# Side-chain replacements in a minibinder against oligoribonuclease

The target was oligoribonuclease from Candidatus Dependentiae.

Target sequence: MDRLQTNLVWIDLEMTGLNLPEDTILEMASLVTNNNLDIIGYGPALVIHQSDETLAKMDAWNQKYHTASGLVDQVRRSTVSLQEAEEQTLIFLQQFVVTGTASLCGNSVWQDRAFIHQHMPKLDAFLNYRIIDVSSIKEVVRRWYPRSAGAKFVKPDNHRALEDIVQSVEELKYYRTHFFIADVSSLQGT

Starting minibinder sequence: MSEEEDLEERLANALYFTKAAERVYKRHKKNGDPELAAEALYIHRKYKRKAKELEEQLEEHRRRKQ

The two are predicted to dock like this:
């Protein structure tokens, strides 16, 4: 296999809210796939420490959501800083990805990219500027195939960051199988 | 999570990143990227020291439980 072939970086974040520059990162999970969407490495799932002052600034919805998931308690107990989370993720990624080559992937990942740009500039510089946003594919599928409605992709009940990013990979595979024409090279061999 | 389980998990993570940083160091050295190799080596040494500190804390915690 050509080592210079582009791999894909998948990241999911949990955040204090959606407003930059005020809001920040509470949790980050990552993994790497090849172009065929096979997972070739699981990255660290990192809960990032934030002060009680920072956590208190979250709106009521985020307070309720992150308290209910147990994330608030984990954030208080964590010993991992933003800088350490960036460092650990970068060490993981450098085992599988050449600097500057990998597109960032996930659901609504444009938002994750904005937070990475603000809070993790070394990670931002490591990634290619392109993204693969699975939520954009979902929007196209819903609009072009309204009778199908992307039917039968069932969202799991689990809201953990690592499992969420694995589900994003499965979601993109689902759309490839049902709504994209078959790979021409696979047709040559079948 | 118990204090022992927390220390064990943190030690496992520190050991993982010690090895991962060593692999990245070797890769950058092979590729002729001395600045990136030096950064990876620094991170390797950082996590190696952290792992040693966590081993000592875990040993002391276990002694106190006995």
């Amino acid at each position: 296999m050509d080592r210079l072939q582009t791999n894909l970086v998948w990241i999911d974040l949990e955040m204090t809210g959606l407003n930059l520059p005020e809001d920040t990162i509470l949790e980050m999970a990552s993994l790497v796939t090849n172009n065929n969407l096979d997972i070739i490495g699981y990255g660290p799932a990192l809960v990032i420490h934030q002060s009680d002052e920072t956590l208190a600034k979250m709106d009521a919805w985020n307070q309720k959501y992150h308290t209910a998931s147990g994330l608030v308690d984990q954030v208080r107990r964590s010993t991992v800083s933003l800088q350490e989370a960036e460092e650990q993720t970068l060490i993981f990624l450098q085992q599988f990805v050449v600097t500057g080559t990998a597109s960032l992937c996930g659901n609504s990942v444009w938002q994750d990219r904005a937070f990475i740009h603000q809070h993790m500039p070394k990670l931002d510089a490591f990634l290619n500027y392109r993204i693969i946003d699975v939520s954009s594919i979902k929007e196209v599928v819903r609009r072009w195939y309204p009778r199908s409605a992307g039917a039968k992709f069932v969202k799991p009940d689990n809201h953990r960051a690592l499992e969420d990013i694995v589900q994003s990979v499965e979601e993109l595979k689902y759309y490839r199988t049902h709504f994209f024409i078959a790979d021409v090279s696979s047709l040559q061999g079948t | 999570m118990s204090e022992e389980e927390d220390l064990e998990e943190r030690l496992a993570n520190a050991l993982y990143f010690t090895k991962a940083a060593e692999r990245v160091y070797k890769r950058h050295k092979k590729n002729g990227d001395p600045e990136l190799a030096a950064e990876a080596l620094y991170i390797h040494r950082k996590y190696k020291r952290k792992a040693k500190e966590l081993e000592e804390q875990l040993e002391e915690h276990r002694r106190r439980k006995q």

All structures and binding outcomes described here were computed rather than measured.

## R27I

Replacing binder R27 with isoleucine was predicted to improve binding greatly. From the first helix, the arginine had hydrogen-bonded to the backbone of target Q94 and Q95, whereas isoleucine only grazed them. The contacts alone did not explain the gain, although a compact side chain may have been cheaper to accommodate than a flexible, charged one. This mutant became the template, the design on which further replacements were made.

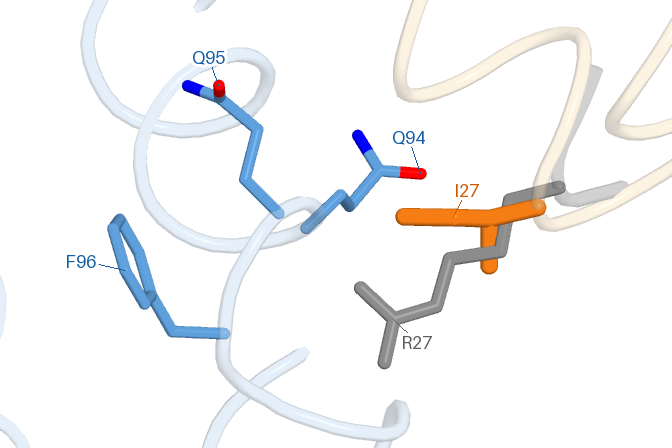
R27I beside target Q94, Q95 and F96, with the old side chain in gray, the new one in orange and target residues in blue. Throughout, dashed lines are the polar contacts of just the one model drawn; only those that persist from model to model count as bonds in the text.

## Y47K

The Y47K mutant was a far poorer predicted binder than the template and was discarded. The tyrosine, on the second helix, had hydrogen-bonded to target E87 and Q88 while resting against the latter. With lysine, the binder could not be placed reliably, suggesting that a complementary charge was no substitute for the ring and its hydroxyl.

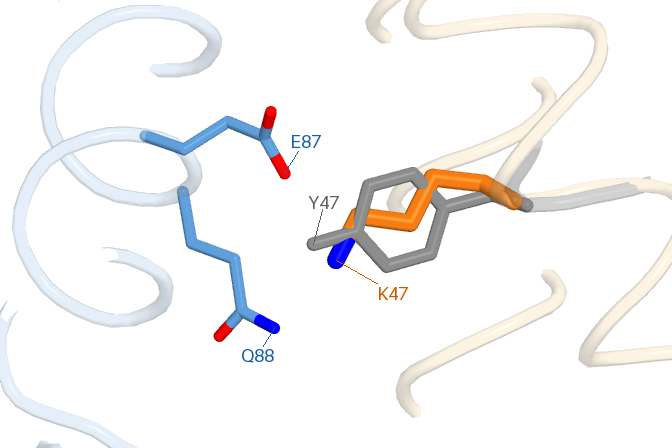
Y47K overlaid on the template's pose, with target E87 and Q88.

## L15Q and F17M

With L15Q and F17M, the design was predicted to bind more tightly and became the template. Binder position 15 made no lasting contact in either form. F17 had lain against target P44 and Q88, whereas methionine met Q88 and I91, and binder N13 gained a hydrogen bond to target Q88. The flexible methionine may have fitted the target helix better, but neither replacement was tested alone.

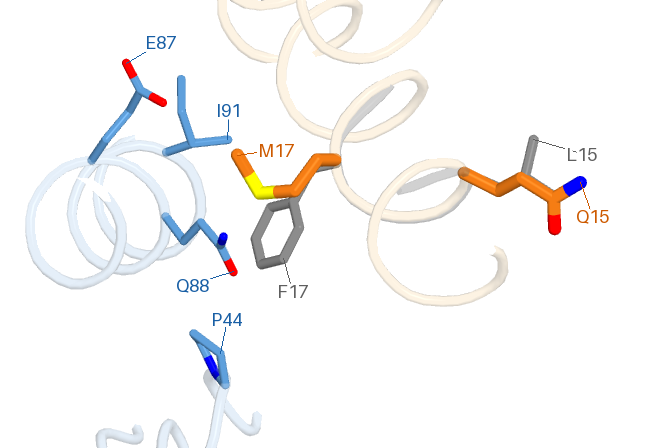
F17M and L15Q, shown with target P44, E87, Q88 and I91.

## N13L, A20W, A21M and V24L

Combining N13L, A20W, A21M and V24L made the design much less likely to bind, by the model, so the template stood. No dependable complex emerged. Leucine could not reproduce the hydrogen bond from binder N13 to target Q88, and the other replacements all enlarged residues facing target I91. Crowding was plausible, though no single replacement could be blamed.

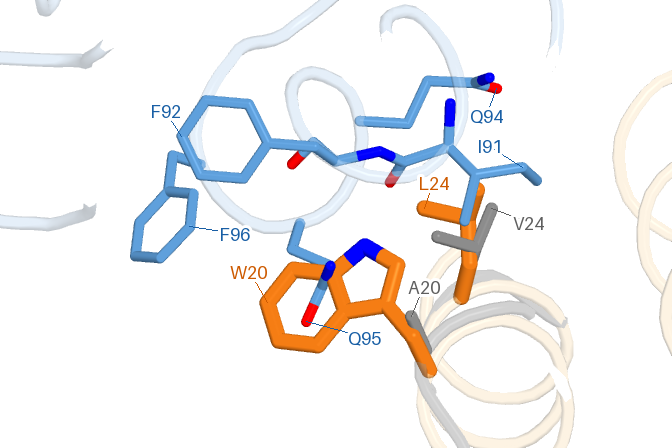
A20W and V24L overlaid on the template's pose, with target I91, F92, Q94, Q95 and F96.

## A21L and K46A

The pair A21L and K46A was predicted to impair binding severely and was not kept. In the template, A21 sat against target I91 and K46 formed a salt bridge with target E87. The mutant had no well-defined placement, which could reflect added bulk at the first site, lost charge at the second, or both.

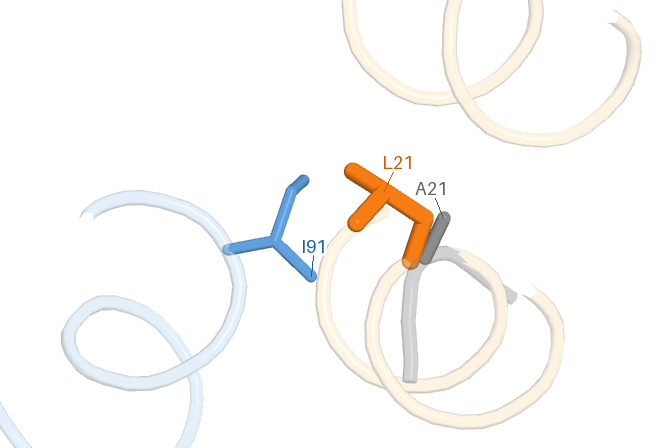
A21L superimposed on the template's pose, beside target I91.

## R23I

R23I left predicted binding essentially unchanged, and the template kept its arginine. A hydrogen bond to target Q95 gave way to a glancing contact, while binder R10 settled against target T79. That hydrogen bond therefore appeared dispensable, unless the new contact offset its loss.

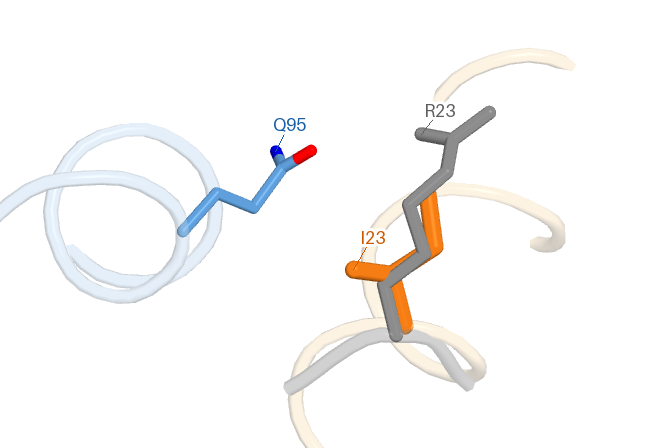
R23I beside target Q95.

## A20L and K46H

The mutant carrying A20L and K46H was predicted to bind far more weakly and was set aside. Its position on the target was uncertain. Binder A20 had lightly touched target I91 and Q95, where leucine may not have fitted. Histidine, mostly uncharged at neutral pH, would also be a poor stand-in for lysine in the salt bridge to target E87.

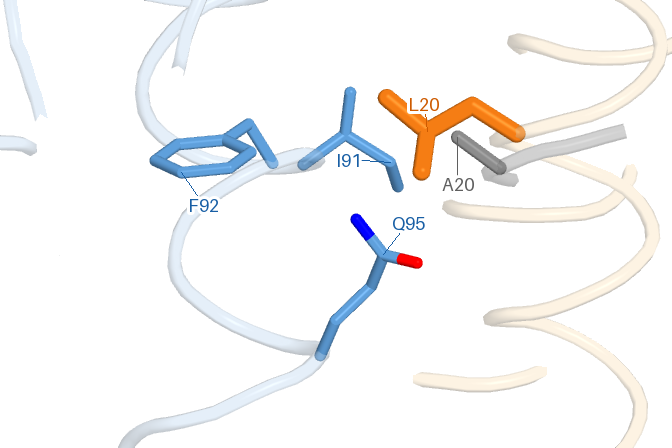
A20L with target I91, F92 and Q95.

## R10L and I43E

Introducing R10L and I43E gave a much poorer predicted binder, and neither was retained. Binder R10 had only brushed target T79, but I43 had nestled against target E87 and I91. The model found no convincing arrangement for the mutant. A carboxylate between an acidic and a hydrophobic residue seemed the likelier cause, although it was not isolated.

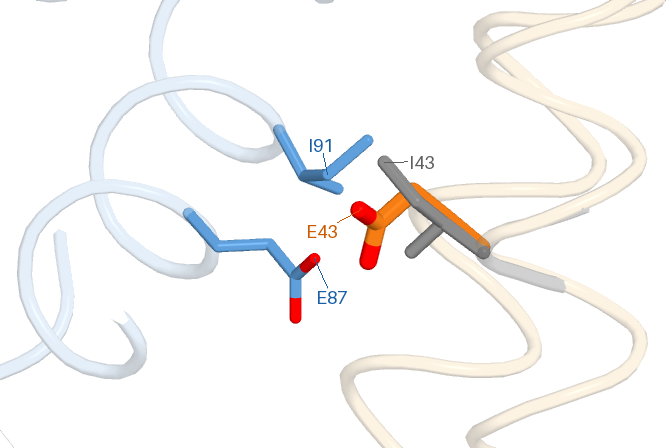
I43E overlaid on the template's pose, with target E87 and I91.

## I27H

By the model, I27H made binding far less likely, so isoleucine stayed. In the current template I27 rested against target Q95, whereas histidine instead contacted M1 at the target's N-terminus. Together with the arginine result, this suggested that the position preferred a compact aliphatic side chain to a polar one.

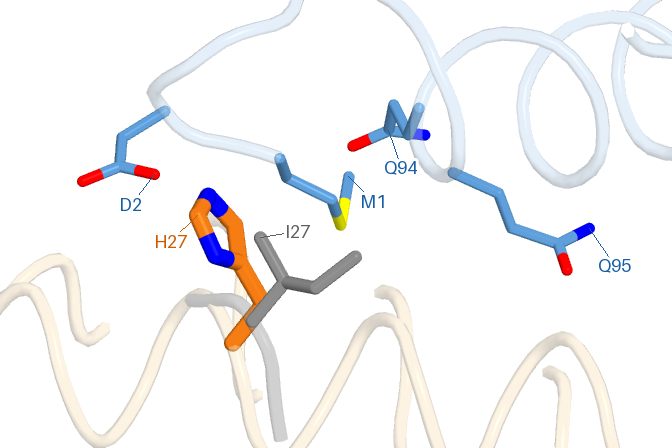
I27H with target M1, D2, Q94 and Q95.

## R10Y, A21T, R23E and V24F

Together, R10Y, A21T, R23E and V24F were predicted to impair binding sharply and were rejected. No reliable bound structure was obtained. Binder R10 had made only a marginal contact with target T79, and the bond from binder R23 to target Q95 had already seemed dispensable. Suspicion thus fell on enlarging A21 and V24, which both abutted target I91, though the loss of positive charge could also have mattered.

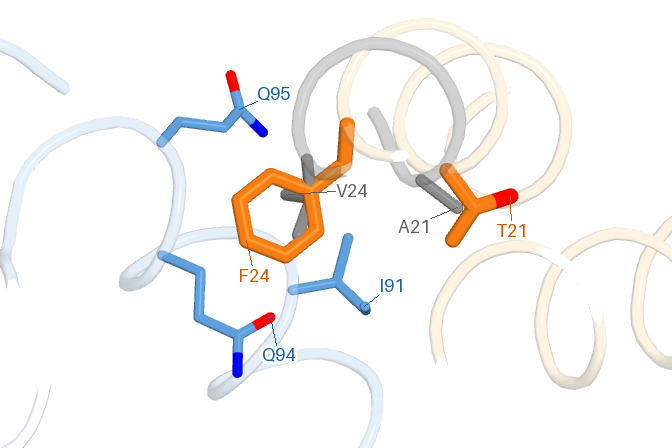
V24F and A21T with target I91, Q94 and Q95.

## Y16F

The Y16F mutant was predicted to bind about as tightly as the template and was not adopted. Removing the hydroxyl abolished a hydrogen bond to target Q95 and left the ring skimming target Y42, P44 and F92. Binder A21 also lost contact with target I91. Again, an individual hydrogen bond to target Q95 seemed to contribute little.

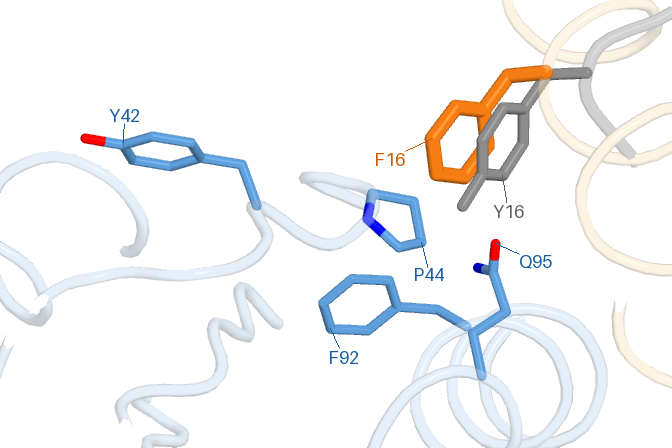
Y16F with target Y42, P44, F92 and Q95.

## I43Y and E55I

I43Y with E55I yielded a comparable predicted binder, leaving the template as it was. Tyrosine preserved the packing against target E87 and I91, and binder position 55 stayed out of steady contact. Binder Y16 switched its hydrogen bond from target Q95 to the backbone of target Y42. Meanwhile, binder A21 lost its contact with target I91, and binder Y47 its hydrogen bond to target Q88. Position 43 apparently accepted a ring, with some rearrangement around it.

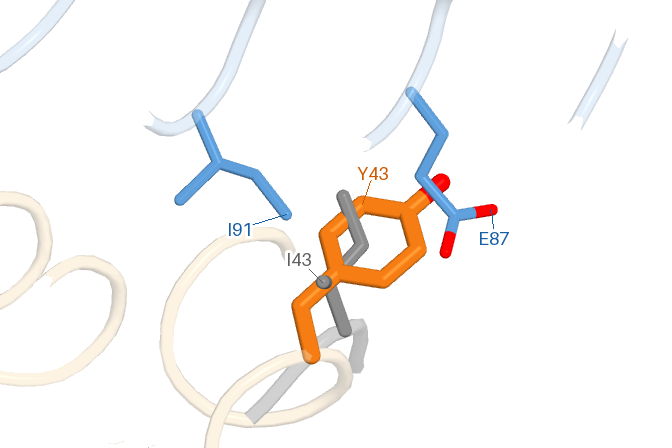
I43Y beside target E87 and I91.

## A20M, R23P, I43V and Y47I

Much weaker binding was predicted for the combination of A20M, R23P, I43V and Y47I, which was dropped. The mutant could not be positioned with confidence, and several causes were plausible. Proline tends to break a helix, methionine added bulk near target I91 and Q95, and valine offered less surface to target E87 and I91. Isoleucine also lacked the hydroxyl with which binder Y47 had engaged target E87 and Q88.

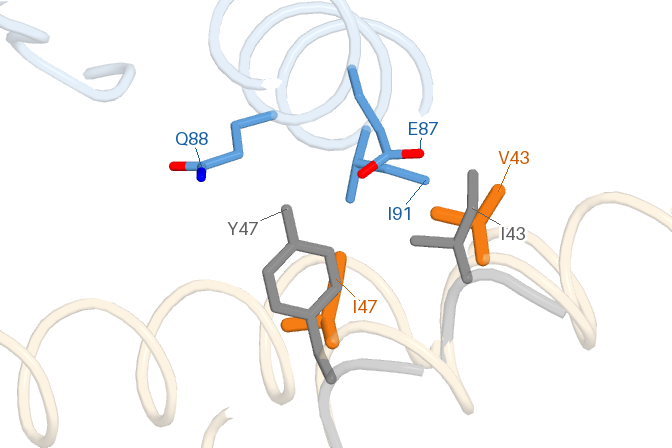
Y47I and I43V superimposed on the template's pose, with target E87, Q88 and I91.

## H28Q, Y42R and E59D

The binder replacements H28Q, Y42R and E59D were predicted to improve binding, and all entered the template. Glutamine preserved the histidine's hydrogen bond to target Q94, and position 59 remained without a stable partner. Binder Y42 had also lacked one, but arginine formed a salt bridge with target E87.

Elsewhere, binder L36 met target T99, and binder E39 paired with target K122 while approaching the like charge of target E87. Binder A21 and I27 lost their packing against target I91 and Q95, respectively. The new salt bridges may have outweighed these costs, but the gain belonged to the replacements as a set.

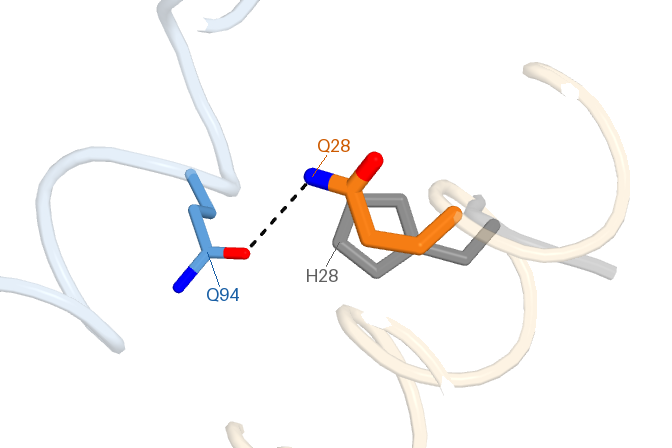
H28Q beside target Q94.

## D6I, K30R, K50R and E53D

Adding D6I, K30R, K50R and E53D produced a better predicted binder, which became the template. Arginine at position 50 maintained the salt bridge to target E84, while binder positions 30 and 53 had no persistent contacts. Unlike the aspartate it replaced, I6 just reached target R77, whose backbone gained a hydrogen bond from binder R10. Binder A21 regained target I91, although the contacts with target T99 and K122 were lost. Better anchoring of the first helix was one possible explanation for the joint effect.

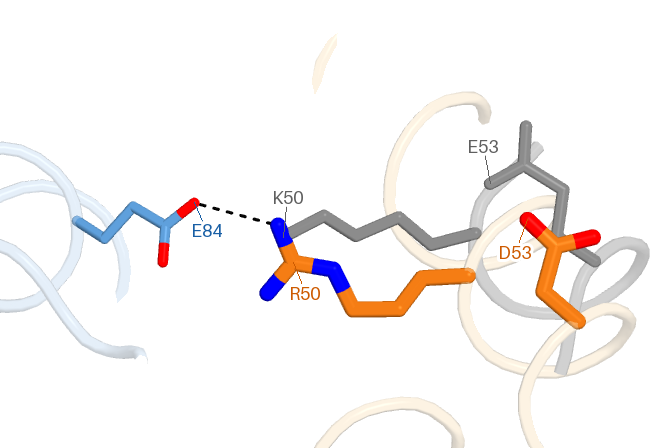
K50R and E53D, shown with target E84.

## N13L, A21Y, V24I and Y47K

A mutant bearing N13L, A21Y, V24I and Y47K was far less likely to bind, by the model, and was not pursued. It had no trustworthy binding geometry. The replacements removed the side chains that hydrogen-bonded to target Q88 and added bulk against target I91. Y47K had been damaging alone in an earlier template, so little could be inferred about the others.

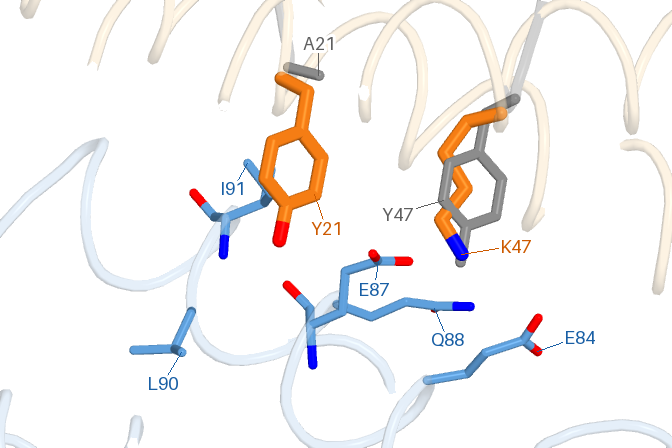
Y47K and A21Y overlaid on the template's pose, with target E84, E87, Q88, L90 and I91.

## Q28Y and K52A

Q28Y and K52A made no appreciable difference to predicted binding and were not carried forward. Tyrosine kept the hydrogen bond to target Q94 and added packing against it. Binder position 52 had no steady contact before or after, while binder K46 lost a salt bridge to target E84. Position 28 seemed to tolerate hydrogen-bonding side chains of quite different shapes.

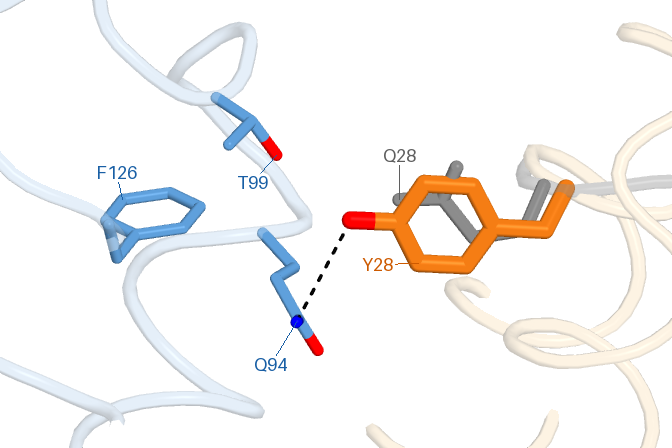
Q28Y with target Q94, T99 and F126.

## A21Y and I43L

With A21Y and I43L, the design was predicted to bind much more weakly, and the template was retained. Both original residues had leaned on target I91, and the mutant found no well-supported position. Every mutant that enlarged A21 had fared poorly, hinting at limited room there, but a contribution from the differently branched leucine could not be excluded.

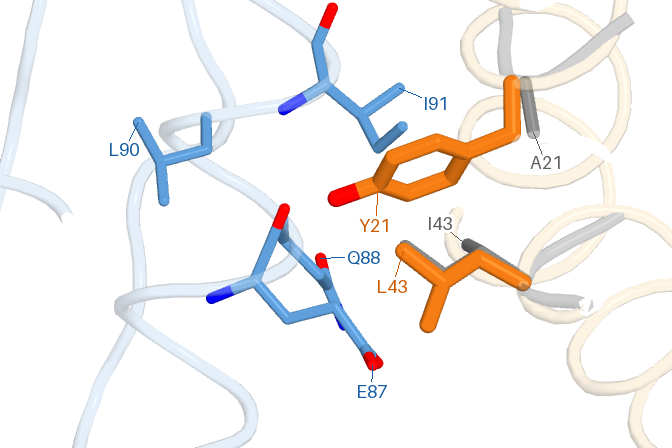
I43L and A21Y superimposed on the template's pose, with target E87, Q88, L90 and I91.

## The resulting design and the target's preferences

The best design overall carried D6I, L15Q, F17M, R27I, H28Q, K30R, Y42R, K50R, E53D and E59D. It was a far better predicted binder than the starting sequence, and its interface was modelled with confidence.

Final sequence: MSEEEILEERLANAQYMTKAAERVYKIQKRNGDPELAAEALRIHRKYKRRAKDLEEQLDEHRRRKQ

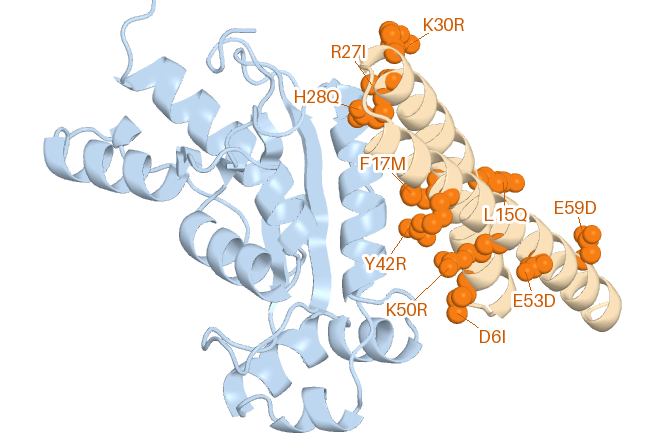
The whole final complex, with the target in pale blue, the binder in pale orange and side chains that differ from the start as orange spheres.

The predictions favored a close hydrophobic fit around target I91, supplied by binder M17, A21, V24 and I43, with tyrosine also tolerated at position 43. Beside this patch, they favored positive side chains at binder positions 42, 46 and 50, facing target E84 and E87. Binder Y47 linked the two regions through ring packing and hydrogen bonds to target E87 and Q88. At position 27, isoleucine was strongly preferred to arginine or histidine.

Hydrogen bonds completed the modelled interface, from binder R10 to the backbone of target R77, from binder N13 to target Q88, and from binder position 28 to target Q94. Those from binder Y16 and R23 to target Q95 could each be given up with little predicted change.

The clearest replacements to avoid were Y47K and I27H, each tested alone. On the less direct evidence of combined replacements, the predictions also disfavored enlarging binder A20, A21 or V24, removing the charge of K46, placing an acid at position 43, or putting proline within the first helix.